The target is Immunity protein 22 from Mucilaginibacter.

Target sequence: MDYTITPYESLGNISLGLHRNEIRELLKEPYTEFYRSESSKAPIDFYVDLGLLINYEENFLCEAIEIVKPANPILFTIELLNLPYASVEEQIADWDDGLKIMSTGFTSYKFGVGVYAPNRDDSPNEISESVIVFKKGYYD

Starting minibinder sequence: GVNIRISYEEYINNPEGFQAKVAALQDIISSPESSEEDRKEAASALKALLIYVKHEPFFGKKN

The two are predicted to dock like this:
Amino acid sequence: MDYTITPYESLGNISLGLHRNEIRELLKEPYTEFYRSESSKAPIDFYVDLGLLINYEENFLCEAIEIVKPANPILFTIELLNLPYASVEEQIADWDDGLKIMSTGFTSYKFGVGVYAPNRDDSPNEISESVIVFKKGYYD
Amino acid sequence: GVNIRISYEEYINNPEGFQAKVAALQDIISSPESSEEDRKEAASALKALLIYVKHEPFFGKKN
């Protein structure tokens, strides 16, 4: 599967803004659904064999994709889950002078990407745990 | 696909209920009576559940 990130647009063939039905047709894989609250109508679909958690708006349009192994998310040429966290942070910082760096990773609002690395302070050369790709406005 | 309905609010507000669902999946995984298909499905569901509750505080919207 193609895991190339196009900032604010897509992960491979999965476009932000696609309807849940279209994503299910594209992926054709087993998934587990979760809900953020009792009142939520739209789930989060976890495609475990693909390493994707698809987040939907209440209208069932994809608003964010969380990415874990076995997925291999790539931003430009940077393999976000196959390089040491410190190397990823350094390379993204070269492209984004507004990078928001935290104790648990970073968020690039320039590229609509976040990287979660809970052990970065103690083990900065470990592989990051997960990535999020999100649409404009997701965190507003 | 496999559909397991669990809300993040259930995880926060009913930890005993959440742990019961975890234990039920673990029992399927470890039981010699489980089919290979059931064991694989339960293992996938358990993985999904644990990743979801771990990541939601960091990546989720604050709604």
């Amino acid at each position: 599967m193609d895991y190339t990130i196009t900032p604010y647009e897509s992960l491979g063939n999965i476009s932000l803004g696609l309807h849940r039905n279209e994503i299910r047709e594209l992926l054709k894989e087993p998934y587990t659904e979760f809900y953020r609250s009792e009142s939520s109508k739209a789930p989060i679909d976890f495609y475990v064999d693909l390493g994707l958690l698809i987040n939907y708006e209440e209208n069932f349009l994809c608003e964010a994709i969380e990415i874990v192994k076995p997925a291999n998310p790539i931003l430009f040429t940077i393999e976000l889950l196959n390089l040491p966290y410190a190397s990823v942070e350094e390379q993204i910082a070269d492209w984004d002078d507004g990078l928001k760096i935290m104790s648990t990773g970073f968020t690039s609002y320039k590229f609509g990407v976040g990287v979660y690395a809970p052990n970065r302070d103690d083990s900065p050369n470990e592989i990051s745990e997960s990535v999020i790709v999100f649409k404009k406005g997701y965190y507003d | 696909g496999v559909n397991i309905r669990i809300s993040y609010e259930e995880y926060i507000n009913n930890p005993e209920g959440f742990q019961a669902k975890v234990a039920a999946l673990q029992d399927i995984i470890s039981s010699p009576e489980s089919s290979e298909e059931d064991r694989k499905e339960a293992a996938s569901a358990l993985k999904a559940l644990l990743i979801y509750v771990k990541h939601e505080p960091f990546f989720g919207k604050k709604n």

All structures and effects on binding described here are computational predictions, not measurements.

The first mutant, S7T/K54S, changes a binder loop serine that rests on target S37 and a helix 3 lysine that forms a salt bridge with target E129. Predicted binding is weaker, and the starting design remains the baseline. The mutant cannot be placed reliably on the target. Loss of the charge pair is a plausible cause, but its effect cannot be separated from that of the branched threonine.

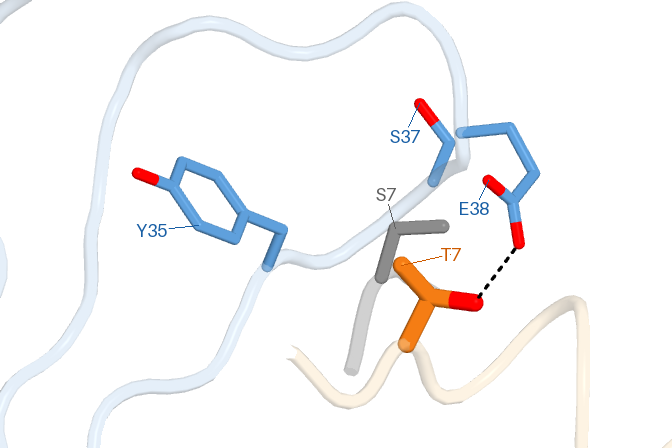
S7T is shown near target Y35, S37 and E38, with the old side chain in gray, the new one in orange and target residues in blue. In every panel, a dashed line is a polar contact in that particular model; the discussion ignores those that don't recur across predictions.

F59L changes a helix 3 phenylalanine that lies against target E66, Y116, S130, V131 and I132. Predicted binding is about the same, and the baseline keeps F59. Leucine retains the backbone hydrogen bond to target Y139 but no longer reaches S130 or V131. Binder H55 and E9 gain hydrogen bonds to target E66 and R36, respectively, which may offset the reduced packing.

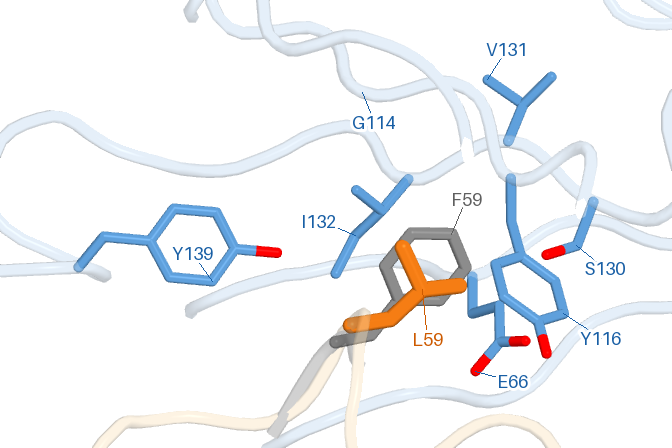
F59L is shown among target E66, Y116, S130, V131, I132 and Y139.

V2T replaces a binder loop valine that has no lasting contact with the target. The change is predicted to be harmless, but brings no gain and is not kept. Threonine also stays out of the interface, which probably explains why the added polarity matters little.

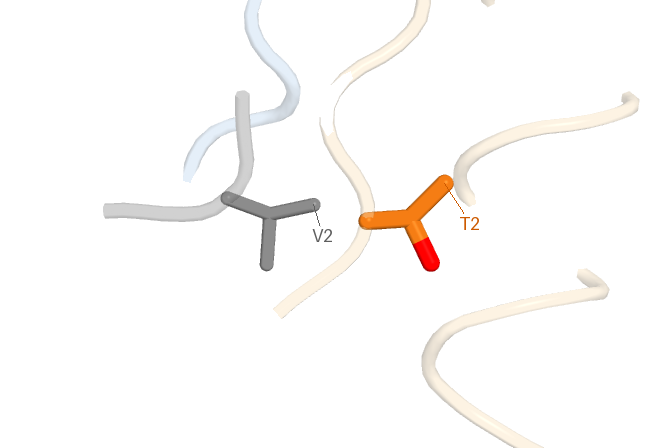
V2T is shown with the old binder overlaid on the new pose and no target residue near enough to draw.

A48S adds a hydroxyl to a helix 3 alanine that sits against target T32, F34 and F46. The result is a predicted loss, so the baseline stands. No dependable bound structure emerges, but serine is probably too large or too polar for a close fit against these aromatic rings.

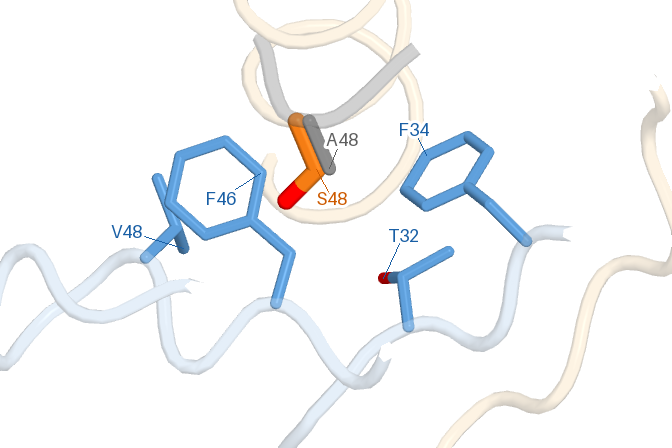
A48S is shown beside target T32, F34, F46 and V48.

F58M replaces a helix 3 ring that touches target T104 and Y116. Predicted binding is essentially unchanged, and F58 stays. Methionine holds these contacts and also reaches target M102, G105 and F106, suggesting that a flexible hydrophobic chain can cover this patch about as well as a ring.

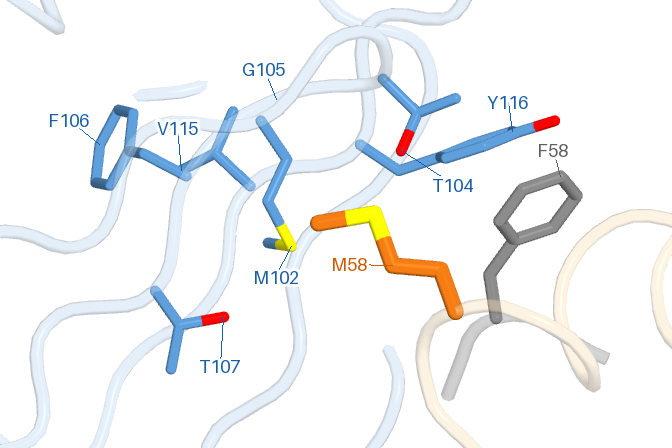
F58M is shown with target M102, T104, G105, F106 and Y116.

E56R reverses the charge of a helix 3 glutamate that pairs with target R36 and lies near the similarly charged target E66. The predicted effect is neutral, and the change is not adopted. Arginine finds no stable partner, and binder I51 and H55 lose some packing while A48 and F59 gain some. Giving up an attraction and a repulsion together may leave the balance even.

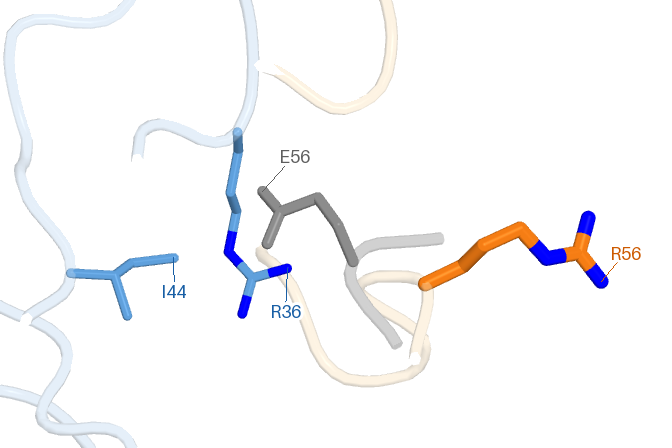
E56R is shown near target R36 and I44.

K47S shortens a helix 3 lysine that leans on target V48. The mutant is expected to bind about as well as the baseline, which is retained. Serine only grazes target F46, while binder S44 gains a hydrogen bond to target T32. The lysine contact appears to be minor or easily compensated.

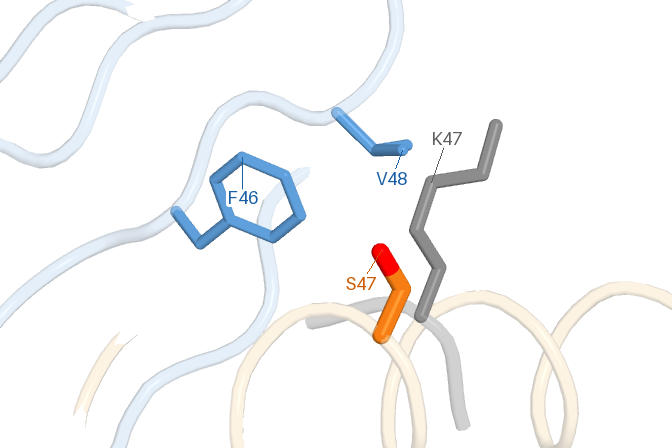
K47S is shown next to target F46 and V48.

S7W/H55Y enlarges the binder loop serine beside target S37 and a helix 3 histidine that contacts target Y116 and hydrogen-bonds to E129. Predicted binding is much weaker, and neither change is kept. The binding geometry becomes uncertain. Tyrosine may be too long for the histidine's polar site, or tryptophan may crowd the target loop, and the pair does not distinguish between these explanations.

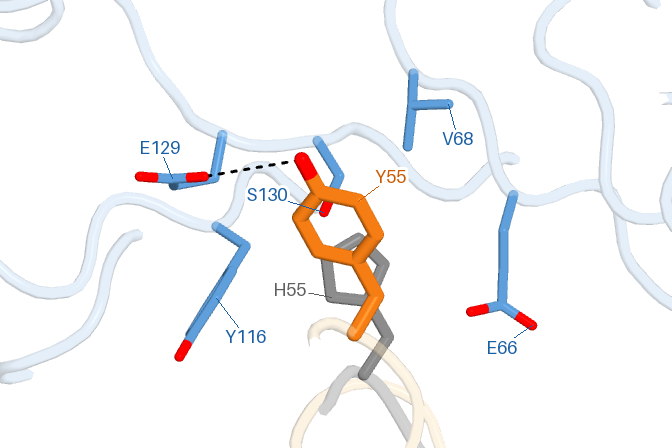
H55Y is shown among target E66, V68, Y116, E129 and S130.

A45L extends a helix 3 alanine that only brushes target T32. This gives a predicted gain, and the mutant becomes the baseline. Leucine settles against target T32 and F34, although binder I6 loses its contact with F34. Binder Y8 and E9 form backbone hydrogen bonds with target R36, and binder Y52 also hydrogen-bonds to that residue. The longer hydrophobic side chain probably fills spare room beside the target ring and may help seat the neighboring backbone.

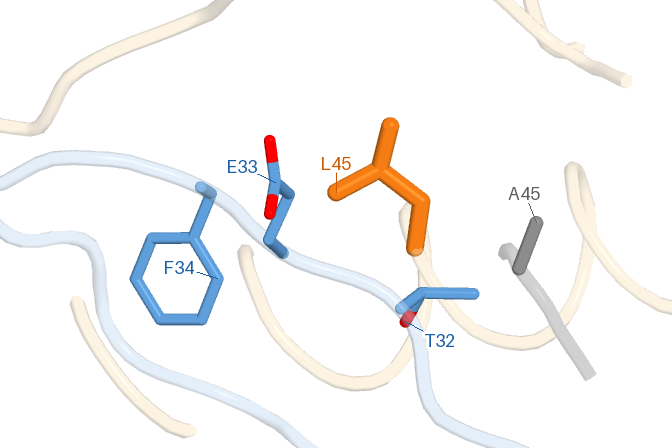
A45L is shown beside target T32, E33 and F34.

E9W replaces a helix 1 glutamate that touches target S37 and hydrogen-bonds to the backbone of target R36 and E38. The mutant is expected to be a weaker binder than the A45L baseline and is set aside. Tryptophan keeps the backbone bond to R36 and lies against S37 and E38, but the hydrogen bond to E38 disappears. Added bulk seems a poor substitute for that bond on this polar loop.

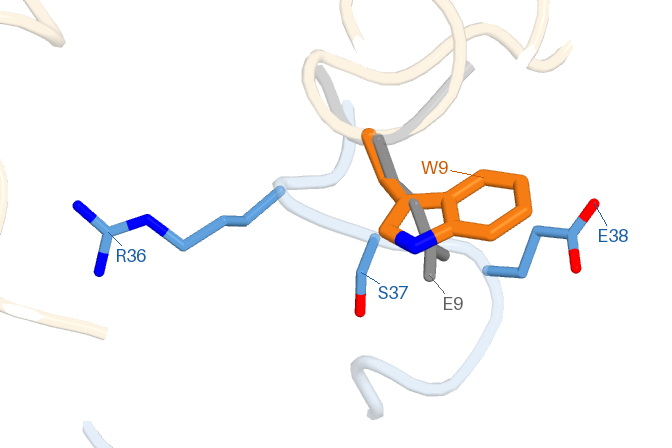
E9W is shown along target R36, S37 and E38.

K54L/F59W alters two helix 3 residues. Binder K54 touches target Y116 and pairs with E129, while binder F59 occupies a pocket lined by target E66, G114, Y116, S130, V131 and I132. The predicted loss is large, and the baseline is unchanged. With no trustworthy pose, the cause remains open: the charge pair is removed, and tryptophan may also overfill the pocket.

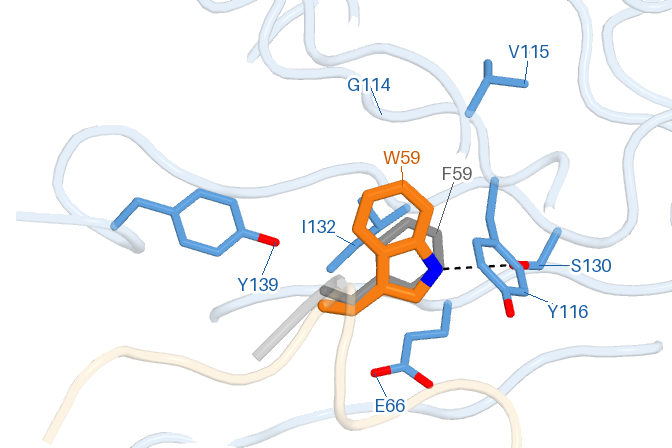
F59W is shown among target E66, G114, Y116, S130 and I132.

L45F/F59D puts a ring in place of the binder leucine on target T32 and F34, and an acid in place of the phenylalanine by target E66, Y116 and I132. Predicted binding falls sharply, so both changes are dropped. The complex has no well-defined arrangement. Aspartate would bring negative charge into a partly hydrophobic pocket beside target E66, a likely penalty, though crowding at binder position 45 may contribute.

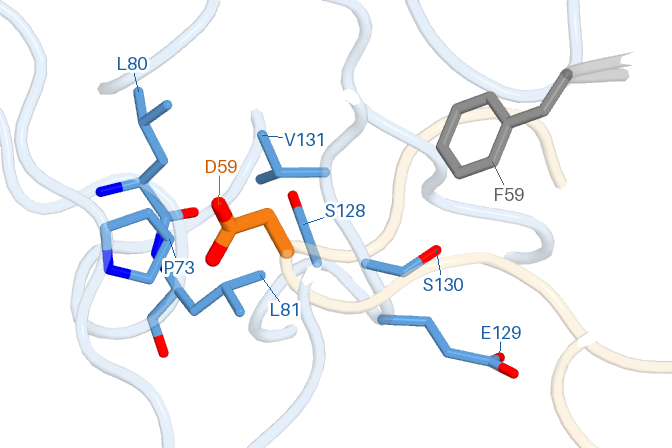
F59D is shown with the mutant overlaid on the earlier design's pose, alongside target P73, L80, L81 and S128 through V131.

F59L is now made on the A45L baseline, where the binder ring contacts target E66, G114, Y116 and S130 through I132. Here the change is predicted to be harmful, and F59 is retained. Leucine loses touch with target G114, S130 and V131, and binder L45 comes away from target F34, although binder H55 again bonds to target E66. The smaller side chain may shift the helix at the expense of the L45 contact, a cost that could not arise in the starting design.

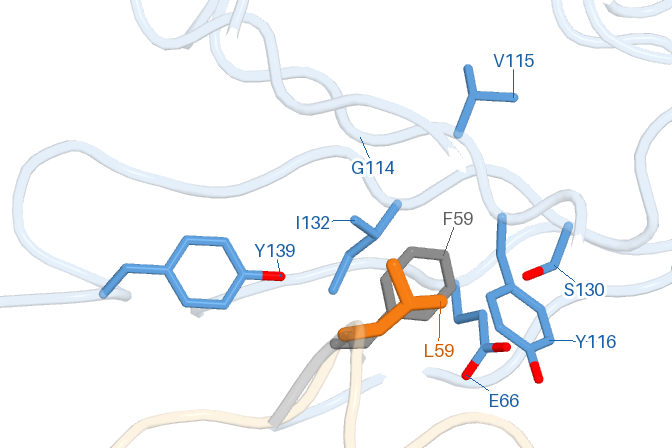
F59L is shown with target E66, G114, V115, Y116, S130 and I132.

F59R places a long, positively charged side chain at the same binder position, where phenylalanine meets target E66, Y116 and I132. The mutant is expected to be a much weaker binder and is not carried forward. Its contacts cannot be assigned reliably. Although target E66 offers a possible charge partner, the pocket appears to need well-fitted nonpolar surface more than a salt bridge.

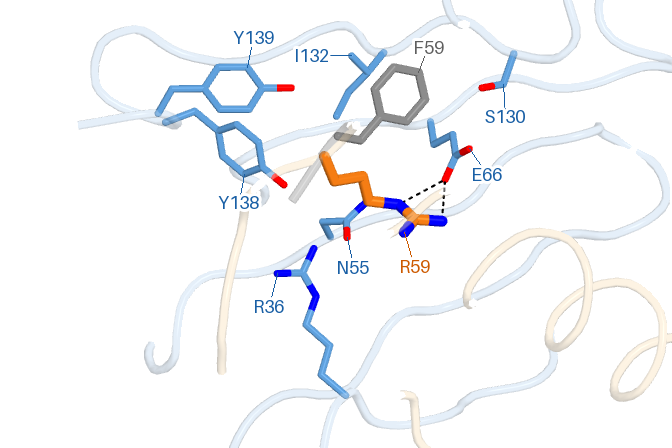
F59R is shown near target R36, N55, E66, I132, Y138 and Y139.

A48G removes the helix 3 methyl group that presses on target F34 and F46. The predicted gain is large, and the baseline now carries A45L/A48G. Glycine makes only glancing contact with target F34, F46 and L53, while binder Y52 now reaches target L53 and binder E10 meets target E38. Glycine usually destabilizes a helix, but here it may let the helix lie closer to the target. Tight space would also explain the predicted loss with serine.

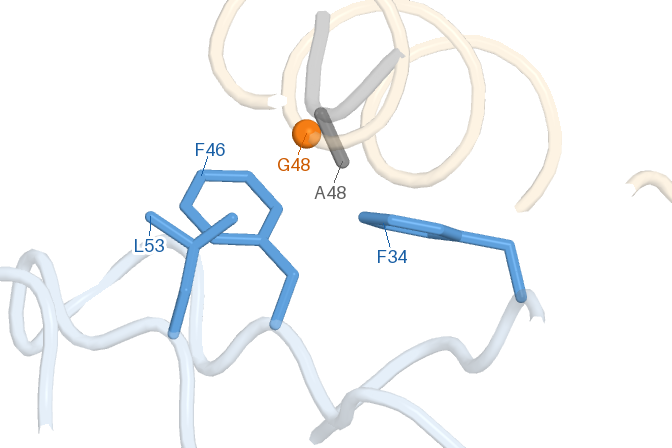
A48G is shown facing target F34, F46 and L53.

E10G/F59L removes a helix 1 glutamate that touches the like-charged target E38 and shrinks the binder phenylalanine in the pocket by target Y116 and I132. Predicted binding is far weaker, leaving A45L/A48G as the baseline. Glycine scarcely reaches E38, and leucine again gives up target G114, S130 and V131. Binder Y52 also loses target L53, and binder K54 loses packing against target Y116 and E129. An underfilled pocket and a more flexible helix 1 may both contribute, but their shares are unknown.

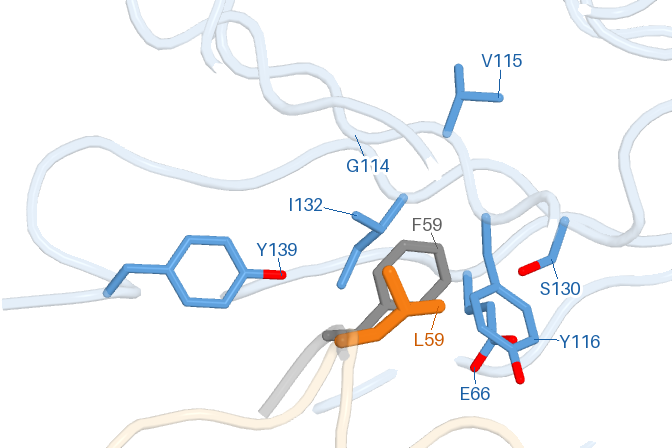
F59L is shown beside target E66, G114, Y116, S130, I132 and Y139.

Y52Q replaces a helix 3 tyrosine that contacts target F34, I44, L53 and E66 and hydrogen-bonds to R36. A large predicted loss follows, and the change is discarded. Glutamine still touches F34 and I44 but makes none of the tyrosine's other contacts. A narrow polar side chain probably cannot fill this largely hydrophobic site as a ring does.

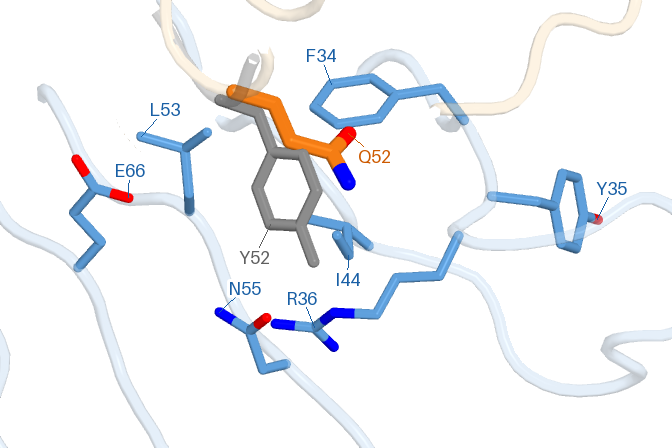
Y52Q is shown among target F34, R36, I44, L53 and E66.

L49I/Y52F reshapes a helix 3 leucine resting on target F34 and removes the hydroxyl from the binder tyrosine that bonds to target R36. Predicted binding is stronger, and both changes join the baseline. Isoleucine stays on F34, while phenylalanine keeps the tyrosine's packing and lies against R36 without the hydrogen bond. Together with Y52Q, this suggests that the ring matters more than the hydroxyl, although the gain cannot be assigned to either change alone.

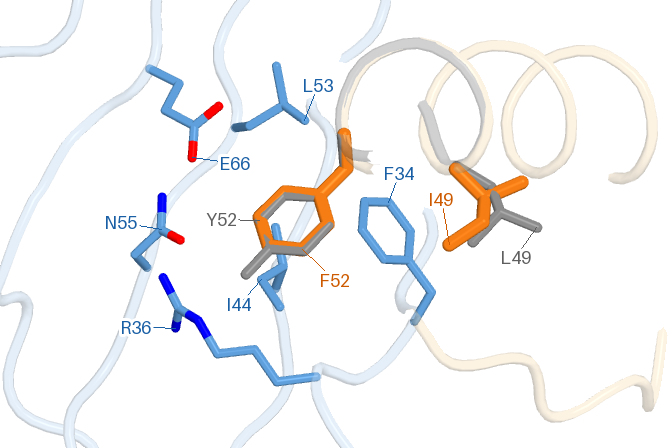
L49I and Y52F are shown with target F34, R36, I44, L53, N55 and E66.

The best design overall carries A45L/A48G/L49I/Y52F and is predicted to bind much more strongly than the starting minibinder.

Its sequence is: GVNIRISYEEYINNPEGFQAKVAALQDIISSPESSEEDRKEAASLLKGILIFVKHEPFFGKKN

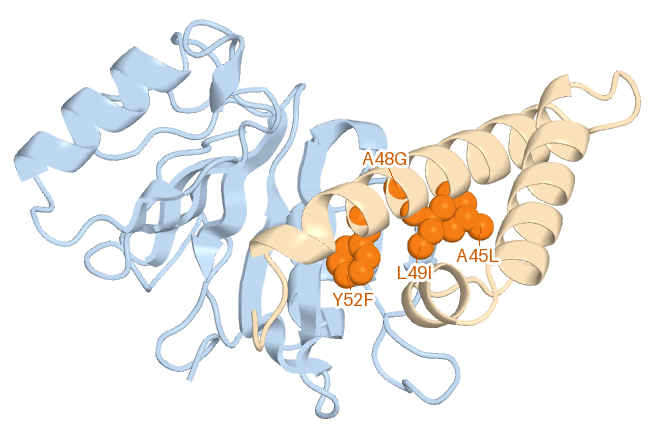
The whole final complex is shown with the target in pale blue, the binder in pale orange and the side chains that differ from the start as orange spheres.

The predictions favor a binder whose helix 3 fits closely over the hydrophobic surface formed by target F34, I44, F46 and L53. On the binder, that means leucine at 45, glycine at 48 and an aromatic ring at 52, best seen as F52 together with I49. Binder I51 adds nonpolar contact, though it is not varied here. Further along the helix, phenylalanine is preferred at 59 for the pocket by target Y116 and I132.

Polar contacts surround this core. The predictions favor keeping binder E9, within a segment that hydrogen-bonds to the backbone of target Y35, R36 and E38. They also favor binder K54 and H55 against target E129, although that evidence comes only from paired changes. Binder positions 2, 47, 56 and 58 tolerate the substitutions made in the starting design. The changes to avoid are serine at 48, glutamine at 52, tryptophan at 9, and a charge or possibly a larger ring at 59. Even leucine at 59 carries a predicted cost once L45 is in place.